Client: The target is a cupin type-2 domain-containing protein: MSEIKKSVFDARPQDLSDEFFELIAGNDEVKIERIISRGHTSPETGWYDQAQHEWVIVLQGEGEITFADGRIIKLGVGEHINIPAHCKHKVSWTKPDEETVWLAVFYS

The starting antibody Fv is: VH: QVQLVQSGAEVKKPGASVKVSCKASGYTFTGFDINWMRQAPGQGLEWMGWIDPFTALTTYADKFQGRVTFTLDTSISTAYMELSRLRSDDTAVYYCARESVAGEAFVYWGQGTLVTVSS VL: DVVMTQSPLSLPVTLGQPASISCRSSQSVKRGHVRNLLHWYLQKPGQSPQLLIYLGSNLASGVPDRFSGSGSGTDFTLKISRVEAEDVGVYYCMQNFQSPPTFGQGTKLEIK

Predicted complex (target, then binder):
């Protein structure tokens, strides 16, 4: 079977009433996800507090990450940040009138 | 091959403390949290908390806050759970476990350590 | 905390027959549209829990394909198409979307 080429910009969900999370690749030690947002915040309550480091980049649109210590970081196209394991954060804003495409790599 | 090997069964009196070890092998110890669960006889599973071996940060379930302490010895890839001021209702099998990154589930479990608290 | 409710709690089954176990959460354990942070474990007599199904429907490594998981959000089902003697034990669902991670009460499967 040949490898099938895909684009992170294609095959988007029609229903974006909530954020769309899609596993692109992964194993026991790494996870690569595509995330599509439109005006969402995540999680809606509480904070993400995940066991892995997360490197995330915005490939389309714009999003905002708020950390529990009060820092606020906005990311536009091509901008990225590394979030250490157990560093509490949330997506506090994404553009409401267009899709924001994120690529996240979770690693240990 | 990922393995978690726990210390042997213990019998304790009320008021004492117990320290259970969990020795990891087959992976980079500091790269993954160690989670602790317990299971009282005939009961379900209950999460106690986790420790991050890279940072030594801990989170304890509210029920155990103030009585449980997680520690590490990274030189021998070992995590420890200590539970103090033991009561008879602390009689349980205690488990350590590690998550898989892509699966996001507790995939690797220790064999369990029975702690019996009796007068 | 998210309460996980399993049904039935006791499940006697004839060898070779199907079995079905329900798990309901007190609030959604779905992250976004598709990622259900809901997992199924089997604890055989005298053993530690072993992962059967992760993220709602994915078979763990080495698990026979007579096991399957389905459902989304708050309602989940584990099915065994044909029960074998080695399937005896207690089945737990577990969510880890909201801290703390929580387990169902368990479903004891036994051969009648």
């Amino acid at each position: 079977m040949s490898e099938i080429k895909k684009s992170v910009f294609d095959a988007r969900p029609q229903d974006l009433s909530d954020e769309f999370f899609e596993l692109i690749a992964g194993n026991d030690e790494v996870k690569i996800e595509r995330i599509i947002s439109r005006g969402h915040t995540s999680p809606e309550t509480g904070w993400y507090d995940q066991a892995q480091h997360e490197w995330v980049i915005v490939l389309q649109g714009e999003g905002e990450i708020t950390f529990a210590d009060g820092r606020i970081i906005k990311l536009g196209v091509g901008e990225h940040i590394n979030i250490p394991a157990h560093c509490k954060h949330k997506v506090s804003w994404t553009k409401p009138d267009e899709e924001t495409v994120w690529l996240a790599v979770f690693y240990s | 091959q990922v393995q978690l090997v726990q210390s042997g069964a213990e019998v304790k009196k009320p008021g004492a403390s117990v320290k259970v070890s969990c020795k990891a092998s087959g992976y980079t110890f500091t790269g993954f949290d160690i989670n602790w669960m317990r299971q009282a006889p005939g009961q379900g599973l209950e999460w106690m908390g986790w420790i991050d071996p890279f940072t030594a940060l801990t989170t304890y379930a509210d029920k155990f806050q103030g009585r449980v302490t997680f520690t590490l010895d990274t030189s021998i890839s070992t995590a420890y759970m200590e539970l103090s001021r033991l009561r008879s209702d602390d009689t349980a099998v205690y488990y350590c476990a590690r998550e898989s990154v892509a699966g996001e589930a507790f995939v690797y479990w220790g064999q369990g350590t029975l702690v019996t608290v009796s007068s | 905390d998210v309460v996980m409710t399993q049904s039935p709690l006791s499940l006697p089954v004839t060898l070779g027959q199907p079995a079905s176990i329900s798990c309901r959460s007190s609030q959604s354990v779905k992250r976004g549209h598709v990622r259900n942070l809901l997992h199924w474990y089997l604890q055989k007599p005298g053993q530690s829990p072993q992962l059967l199904i992760y993220l709602g429907s994915n078979l763990a490594s080495g698990v026979p394909d007579r096991f399957s998981g389905s459902g989304s959000g708050t309602d989940f089902t584990l099915k065994i198409s044909r029960v074998e003697a080695e399937d005896v034990g207690v089945y737990y669902c577990m969510q880890n979307f909201q801290s703390p991670p929580t387990f169902g009460q368990g479903t004891k499967l036994e051969i009648k």

Where do they meet?

Consultant: The site spans target strands carrying Phe20, Phe21, Lys31 and Glu33, and loops around Asp15, Asp28 and His86. Numbering is sequential along each chain. All structures and binding effects here are computed predictions rather than measurements. Each variant is built on and compared with the reference, the best design so far.

Client: What does leucine in place of light-chain His33 do?

Consultant: The histidine hydrogen-bonds to the backbone of target Asp15 and Asp18 and lies against Phe20. Leucine scores far above it, making this variant the reference. It keeps a backbone hydrogen bond to target Glu19 and adds contact with Pro13, suggesting that nonpolar packing suits this loop better than histidine's polar bonds.

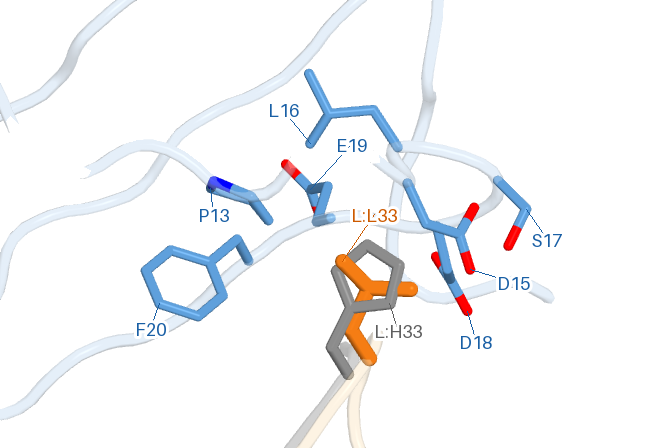
Light-chain His33 (gray) becomes leucine (orange), with target residues including Pro13, Asp15 and Phe20 in blue. Dashes in these pictures mark polar contacts in a single prediction; some don't hold up in repeat predictions, and the text doesn't count them.

Client: And leucine in place of heavy-chain Gly31?

Consultant: The glycine only grazes target Ser108. This variant scores far below the reference and has no reliably predicted pose. There may be little room for a side chain here.

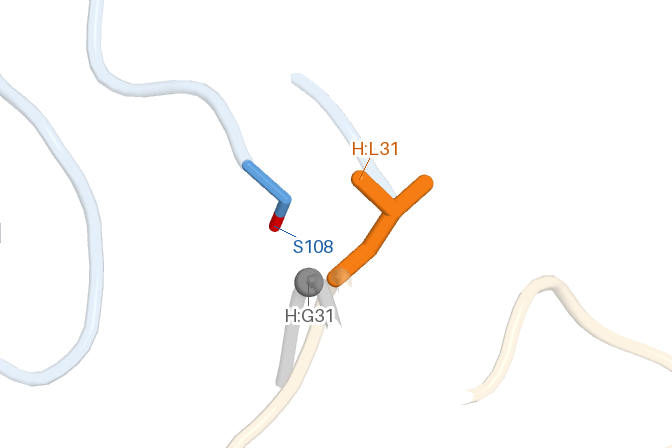
Leucine replaces heavy-chain Gly31 near target Ser108.

Client: What about phenylalanine in place of heavy-chain Arg98?

Consultant: The arginine hydrogen-bonds to the backbone of target Asp28. Phenylalanine scores far below it, leaving the pose uncertain. An aromatic ring offers neither a hydrogen-bond donor nor a positive charge, which this acidic loop probably favors.

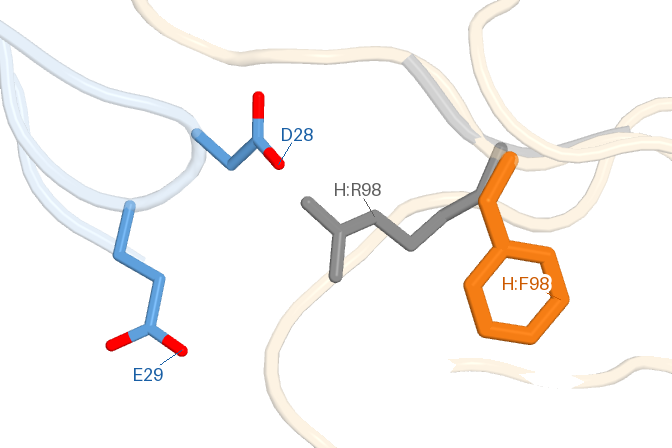
Phenylalanine replaces heavy-chain Arg98 near target Asp28 and Glu29.

Client: How does arginine fare in place of heavy-chain Gly31?

Consultant: Against glycine, with its faint touch on target Ser108, arginine scores below the reference. It rests on Ser108, but heavy-chain Arg98 and Ser100 lose contacts with target Asp28, so accommodating it may disturb the surrounding interface.

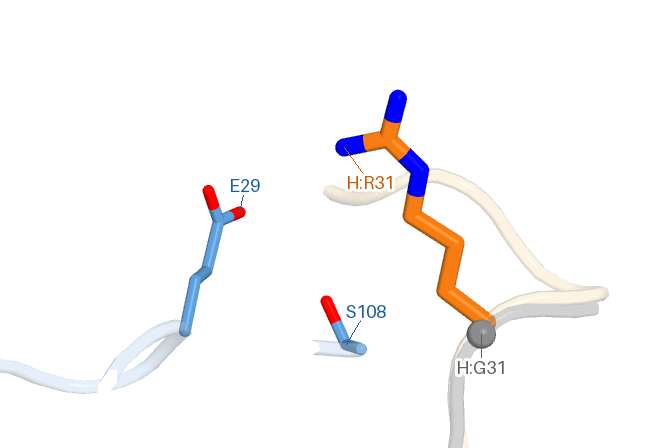
Arginine replaces heavy-chain Gly31 near target Glu29 and Ser108.

Client: And valine in place of heavy-chain Asp33?

Consultant: The aspartate touches and hydrogen-bonds to target His86. The substitution scores below the reference. Valine meets target Ala51 instead, apparently a poor exchange for the polar bond.

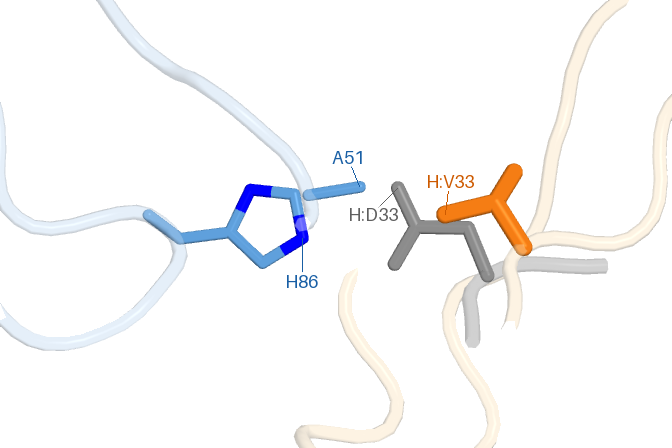
Valine replaces heavy-chain Asp33 near target Ala51 and His86.

Client: What happens with leucine in place of light-chain Gly32?

Consultant: That glycine brushes target Asp18, Glu19 and Phe21. The variant scores far below the reference, with no dependable pose. The binder's loop may need glycine's small size or backbone freedom.

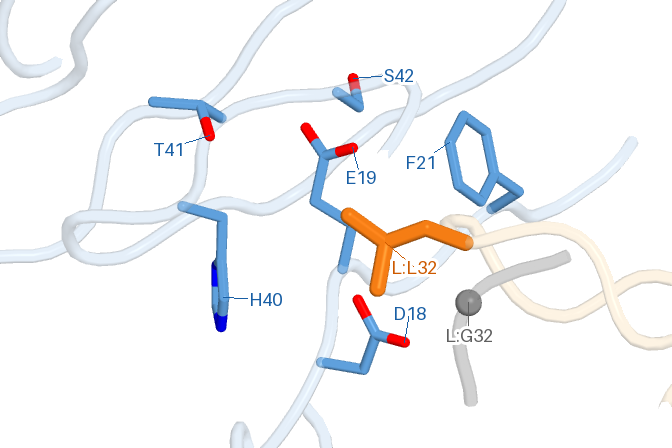
Leucine replaces light-chain Gly32, overlaid on the reference pose near target Asp18, Glu19 and Phe21.

Client: Suppose the light chain has phenylalanine in place of Arg31 and lysine in place of Gly32?

Consultant: The arginine lies against target Phe21, near the like-charged Lys31, while the glycine makes only glancing contact. Together the substitutions score far below the reference. No trustworthy pose emerges, and their separate effects are unknown.

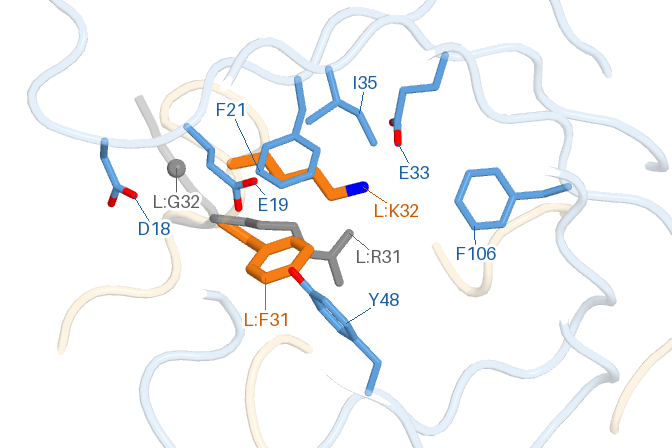
Phenylalanine and lysine replace light-chain Arg31 and Gly32, overlaid on the reference pose near target Glu19, Phe21 and Glu33.

Client: What about valine in place of heavy-chain Trp50, with tryptophan in place of heavy-chain Tyr108?

Consultant: Trp50 sits against target His86, and Tyr108 touches and hydrogen-bonds to target Asp28. This pair scores far below the reference and cannot be placed with confidence. Shrinking one aromatic or enlarging the other could be responsible.

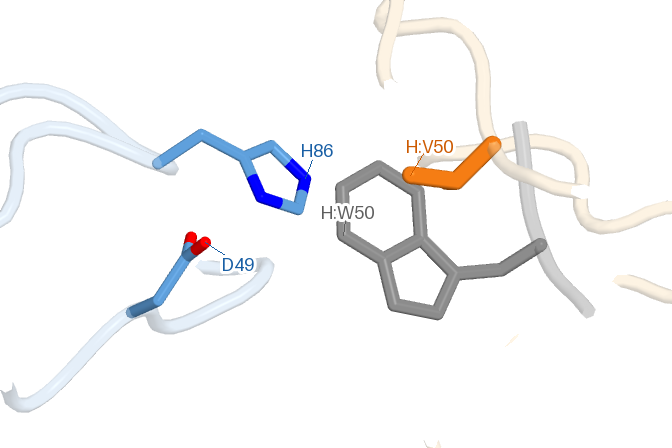
Valine replaces heavy-chain Trp50 near target Asp49 and His86.

Client: And isoleucine in place of light-chain Arg35?

Consultant: The arginine contacts target Phe21 and forms a salt bridge with Glu33, but sits close to Lys31. Isoleucine scores above it and is carried forward. The Phe21 contact remains, so relief from charge repulsion plausibly outweighs the lost bridge.

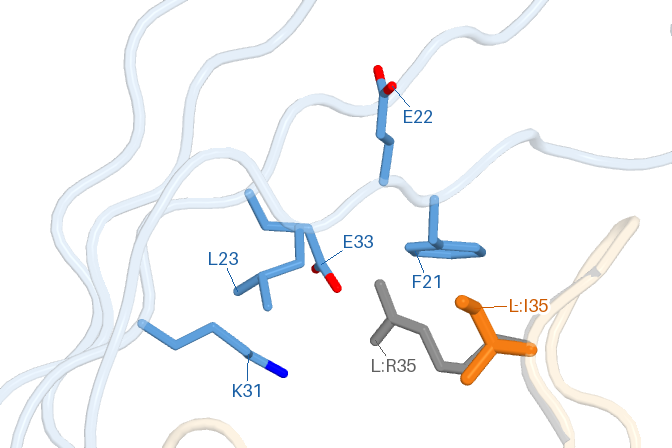
Isoleucine replaces light-chain Arg35 near target Phe21, Lys31 and Glu33.

Client: How about asparagine in place of heavy-chain Ser100, plus glycine in place of light-chain Arg31?

Consultant: The serine hydrogen-bonds to target Asp28. In this reference, the arginine touches target Phe21 and forms a salt bridge with Glu33. The variant scores far below the reference, its pose unresolved. Crowding at Asp28 or losing the arginine's contacts might explain it.

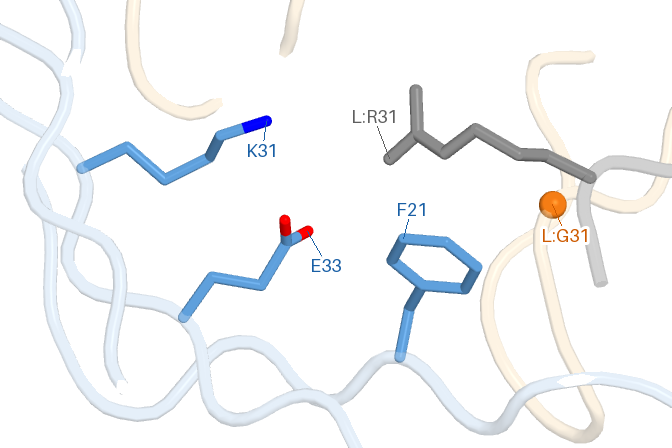
Glycine replaces light-chain Arg31 near target Phe21, Lys31 and Glu33.

Client: What of leucine in place of light-chain Arg31, with threonine in place of light-chain Leu33?

Consultant: Arg31 has those same contacts, and Leu33 nestles against target Pro13, Asp15, Asp18 and Phe20. The combination scores far below the reference and yields no reliable pose. It removes both a charge and nonpolar surface, and either loss could matter.

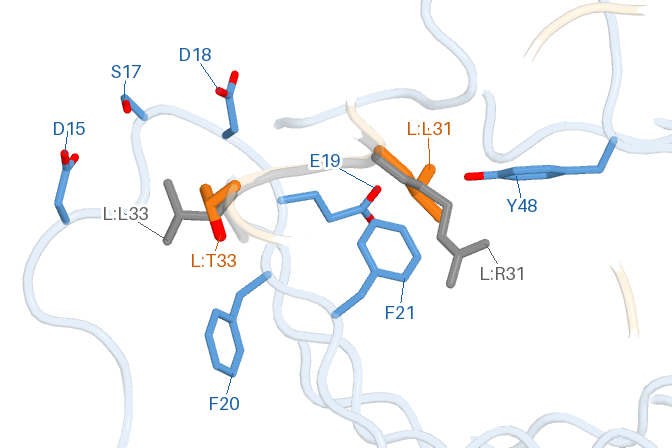
Leucine and threonine replace light-chain Arg31 and Leu33 near target Asp15, Phe20 and Phe21.

Client: And valine in place of heavy-chain Gly31?

Consultant: The glycine still just reaches target Ser108. Valine scores below it. It presses on Ser108, while at target Asp28, heavy-chain Ser100 loses packing and Arg98 trades its backbone hydrogen bond for a salt bridge. With leucine, arginine and valine all below glycine, this position seems to prefer no side chain.

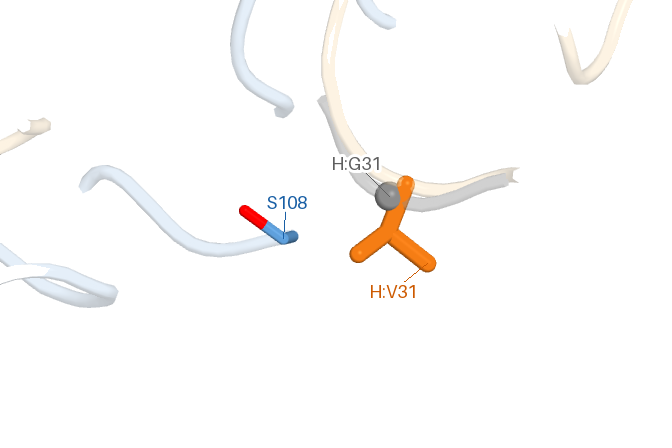
Valine replaces heavy-chain Gly31 near target Ser108.

Client: What if the heavy chain has tyrosine in place of Asp52 and glutamate in place of Phe54?

Consultant: Asp52 touches target His86, while Phe54 has no consistent contact. This variant scores above the reference and takes its place. Tyrosine covers target Ala85 and His86, glutamate skims target His53, and heavy-chain Leu57 now reaches His86. Broader packing may help, though neither substitution can be credited alone.

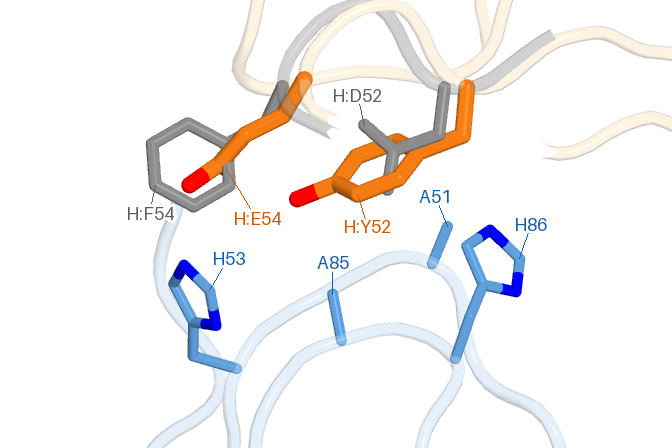
Tyrosine and glutamate replace heavy-chain Asp52 and Phe54 near target His53, Ala85 and His86.

Client: How does lysine do in place of heavy-chain Val107?

Consultant: The valine has only marginal contact with target Asp28. Lysine scores below it. Both the lysine and heavy-chain Arg98 form salt bridges with Asp28, but the hydrogen bonds from heavy-chain Arg98 and Ser100 disappear, as does the bridge between heavy-chain Glu104 and target Lys31. The new charge pairs seem not to repay that disruption.

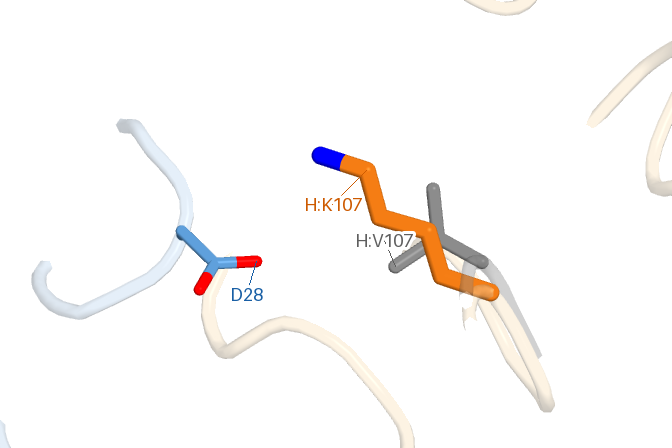
Lysine replaces heavy-chain Val107 near target Asp28.

Client: And lysine in place of heavy-chain Val101, with tyrosine in place of light-chain Val34?

Consultant: Val101 tucks against target Asp28 through Lys31 and Gln52, and Val34 touches target Phe20. The pair scores far below the reference, without a credible pose. Lysine could be repelled by target Lys31, or either larger residue could fit poorly.

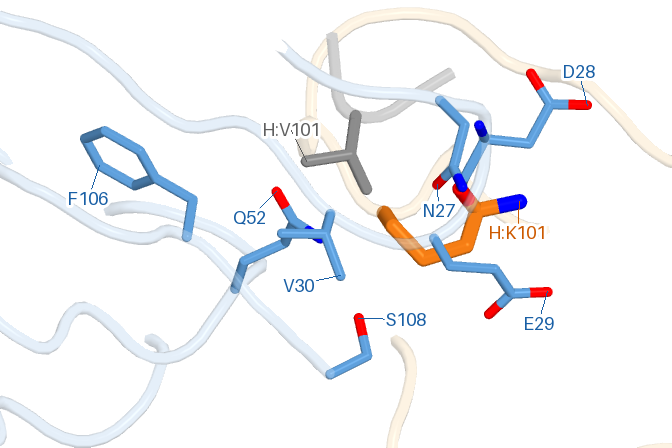
Lysine replaces heavy-chain Val101 near target Asp28, Val30 and Gln52.

Client: What about phenylalanine in place of heavy-chain Tyr52?

Consultant: The tyrosine lies across target Ala85 and His86. Phenylalanine scores about level with it, so the reference keeps tyrosine. Both contacts persist, suggesting that the hydroxyl adds little.

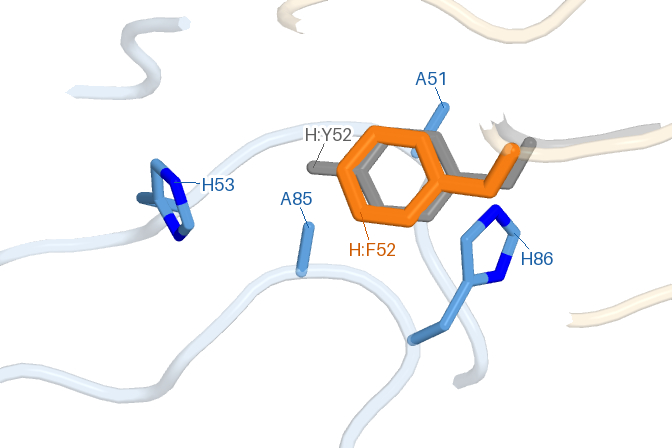
Phenylalanine replaces heavy-chain Tyr52 near target Ala85 and His86.

Client: Which design ranks highest overall?

Consultant: The one with light-chain Leu33 and Ile35 and heavy-chain Tyr52 and Glu54. It scores far above the start, with a confidently predicted interface: VH: QVQLVQSGAEVKKPGASVKVSCKASGYTFTGFDINWMRQAPGQGLEWMGWIYPETALTTYADKFQGRVTFTLDTSISTAYMELSRLRSDDTAVYYCARESVAGEAFVYWGQGTLVTVSS VL: DVVMTQSPLSLPVTLGQPASISCRSSQSVKRGLVINLLHWYLQKPGQSPQLLIYLGSNLASGVPDRFSGSGSGTDFTLKISRVEAEDVGVYYCMQNFQSPPTFGQGTKLEIK

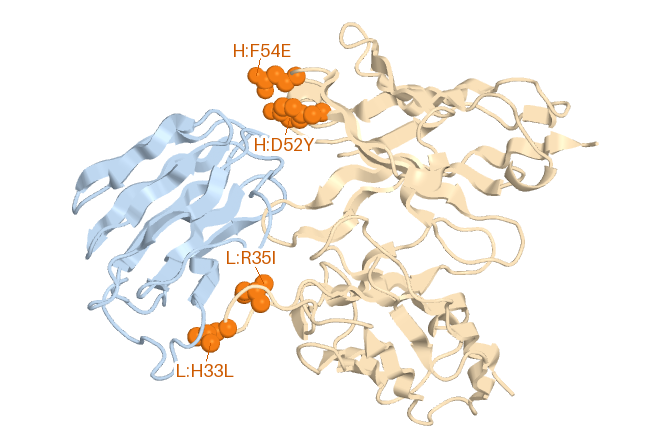
The whole complex shows the target in pale blue and the binder in pale orange, with side chains changed from the start as orange spheres.

Client: So what does this target want from a binder?

Consultant: At the target's Asn27 and Asp28, the predictions favor backbone pairing by compact heavy-chain Val101 and Ala102, surrounded by hydrogen bonds from heavy-chain Arg98, Ser100 and Tyr108. Around target His86, they favor polar Asp33, aromatic Trp50 and an aromatic residue at 52 on the heavy chain, the last assessed only alongside Glu54.

Near target Pro13, Phe20 and Phe21, they favor aliphatic side chains at light-chain positions 33 to 35. Light-chain Arg31 and heavy-chain Glu104 supply opposite charges for target Glu33 and Lys31.

They argue against replacing heavy-chain Gly31, adding bulk at light-chain Gly32, or gaining salt bridges to target Asp28 at the expense of its existing hydrogen bonds.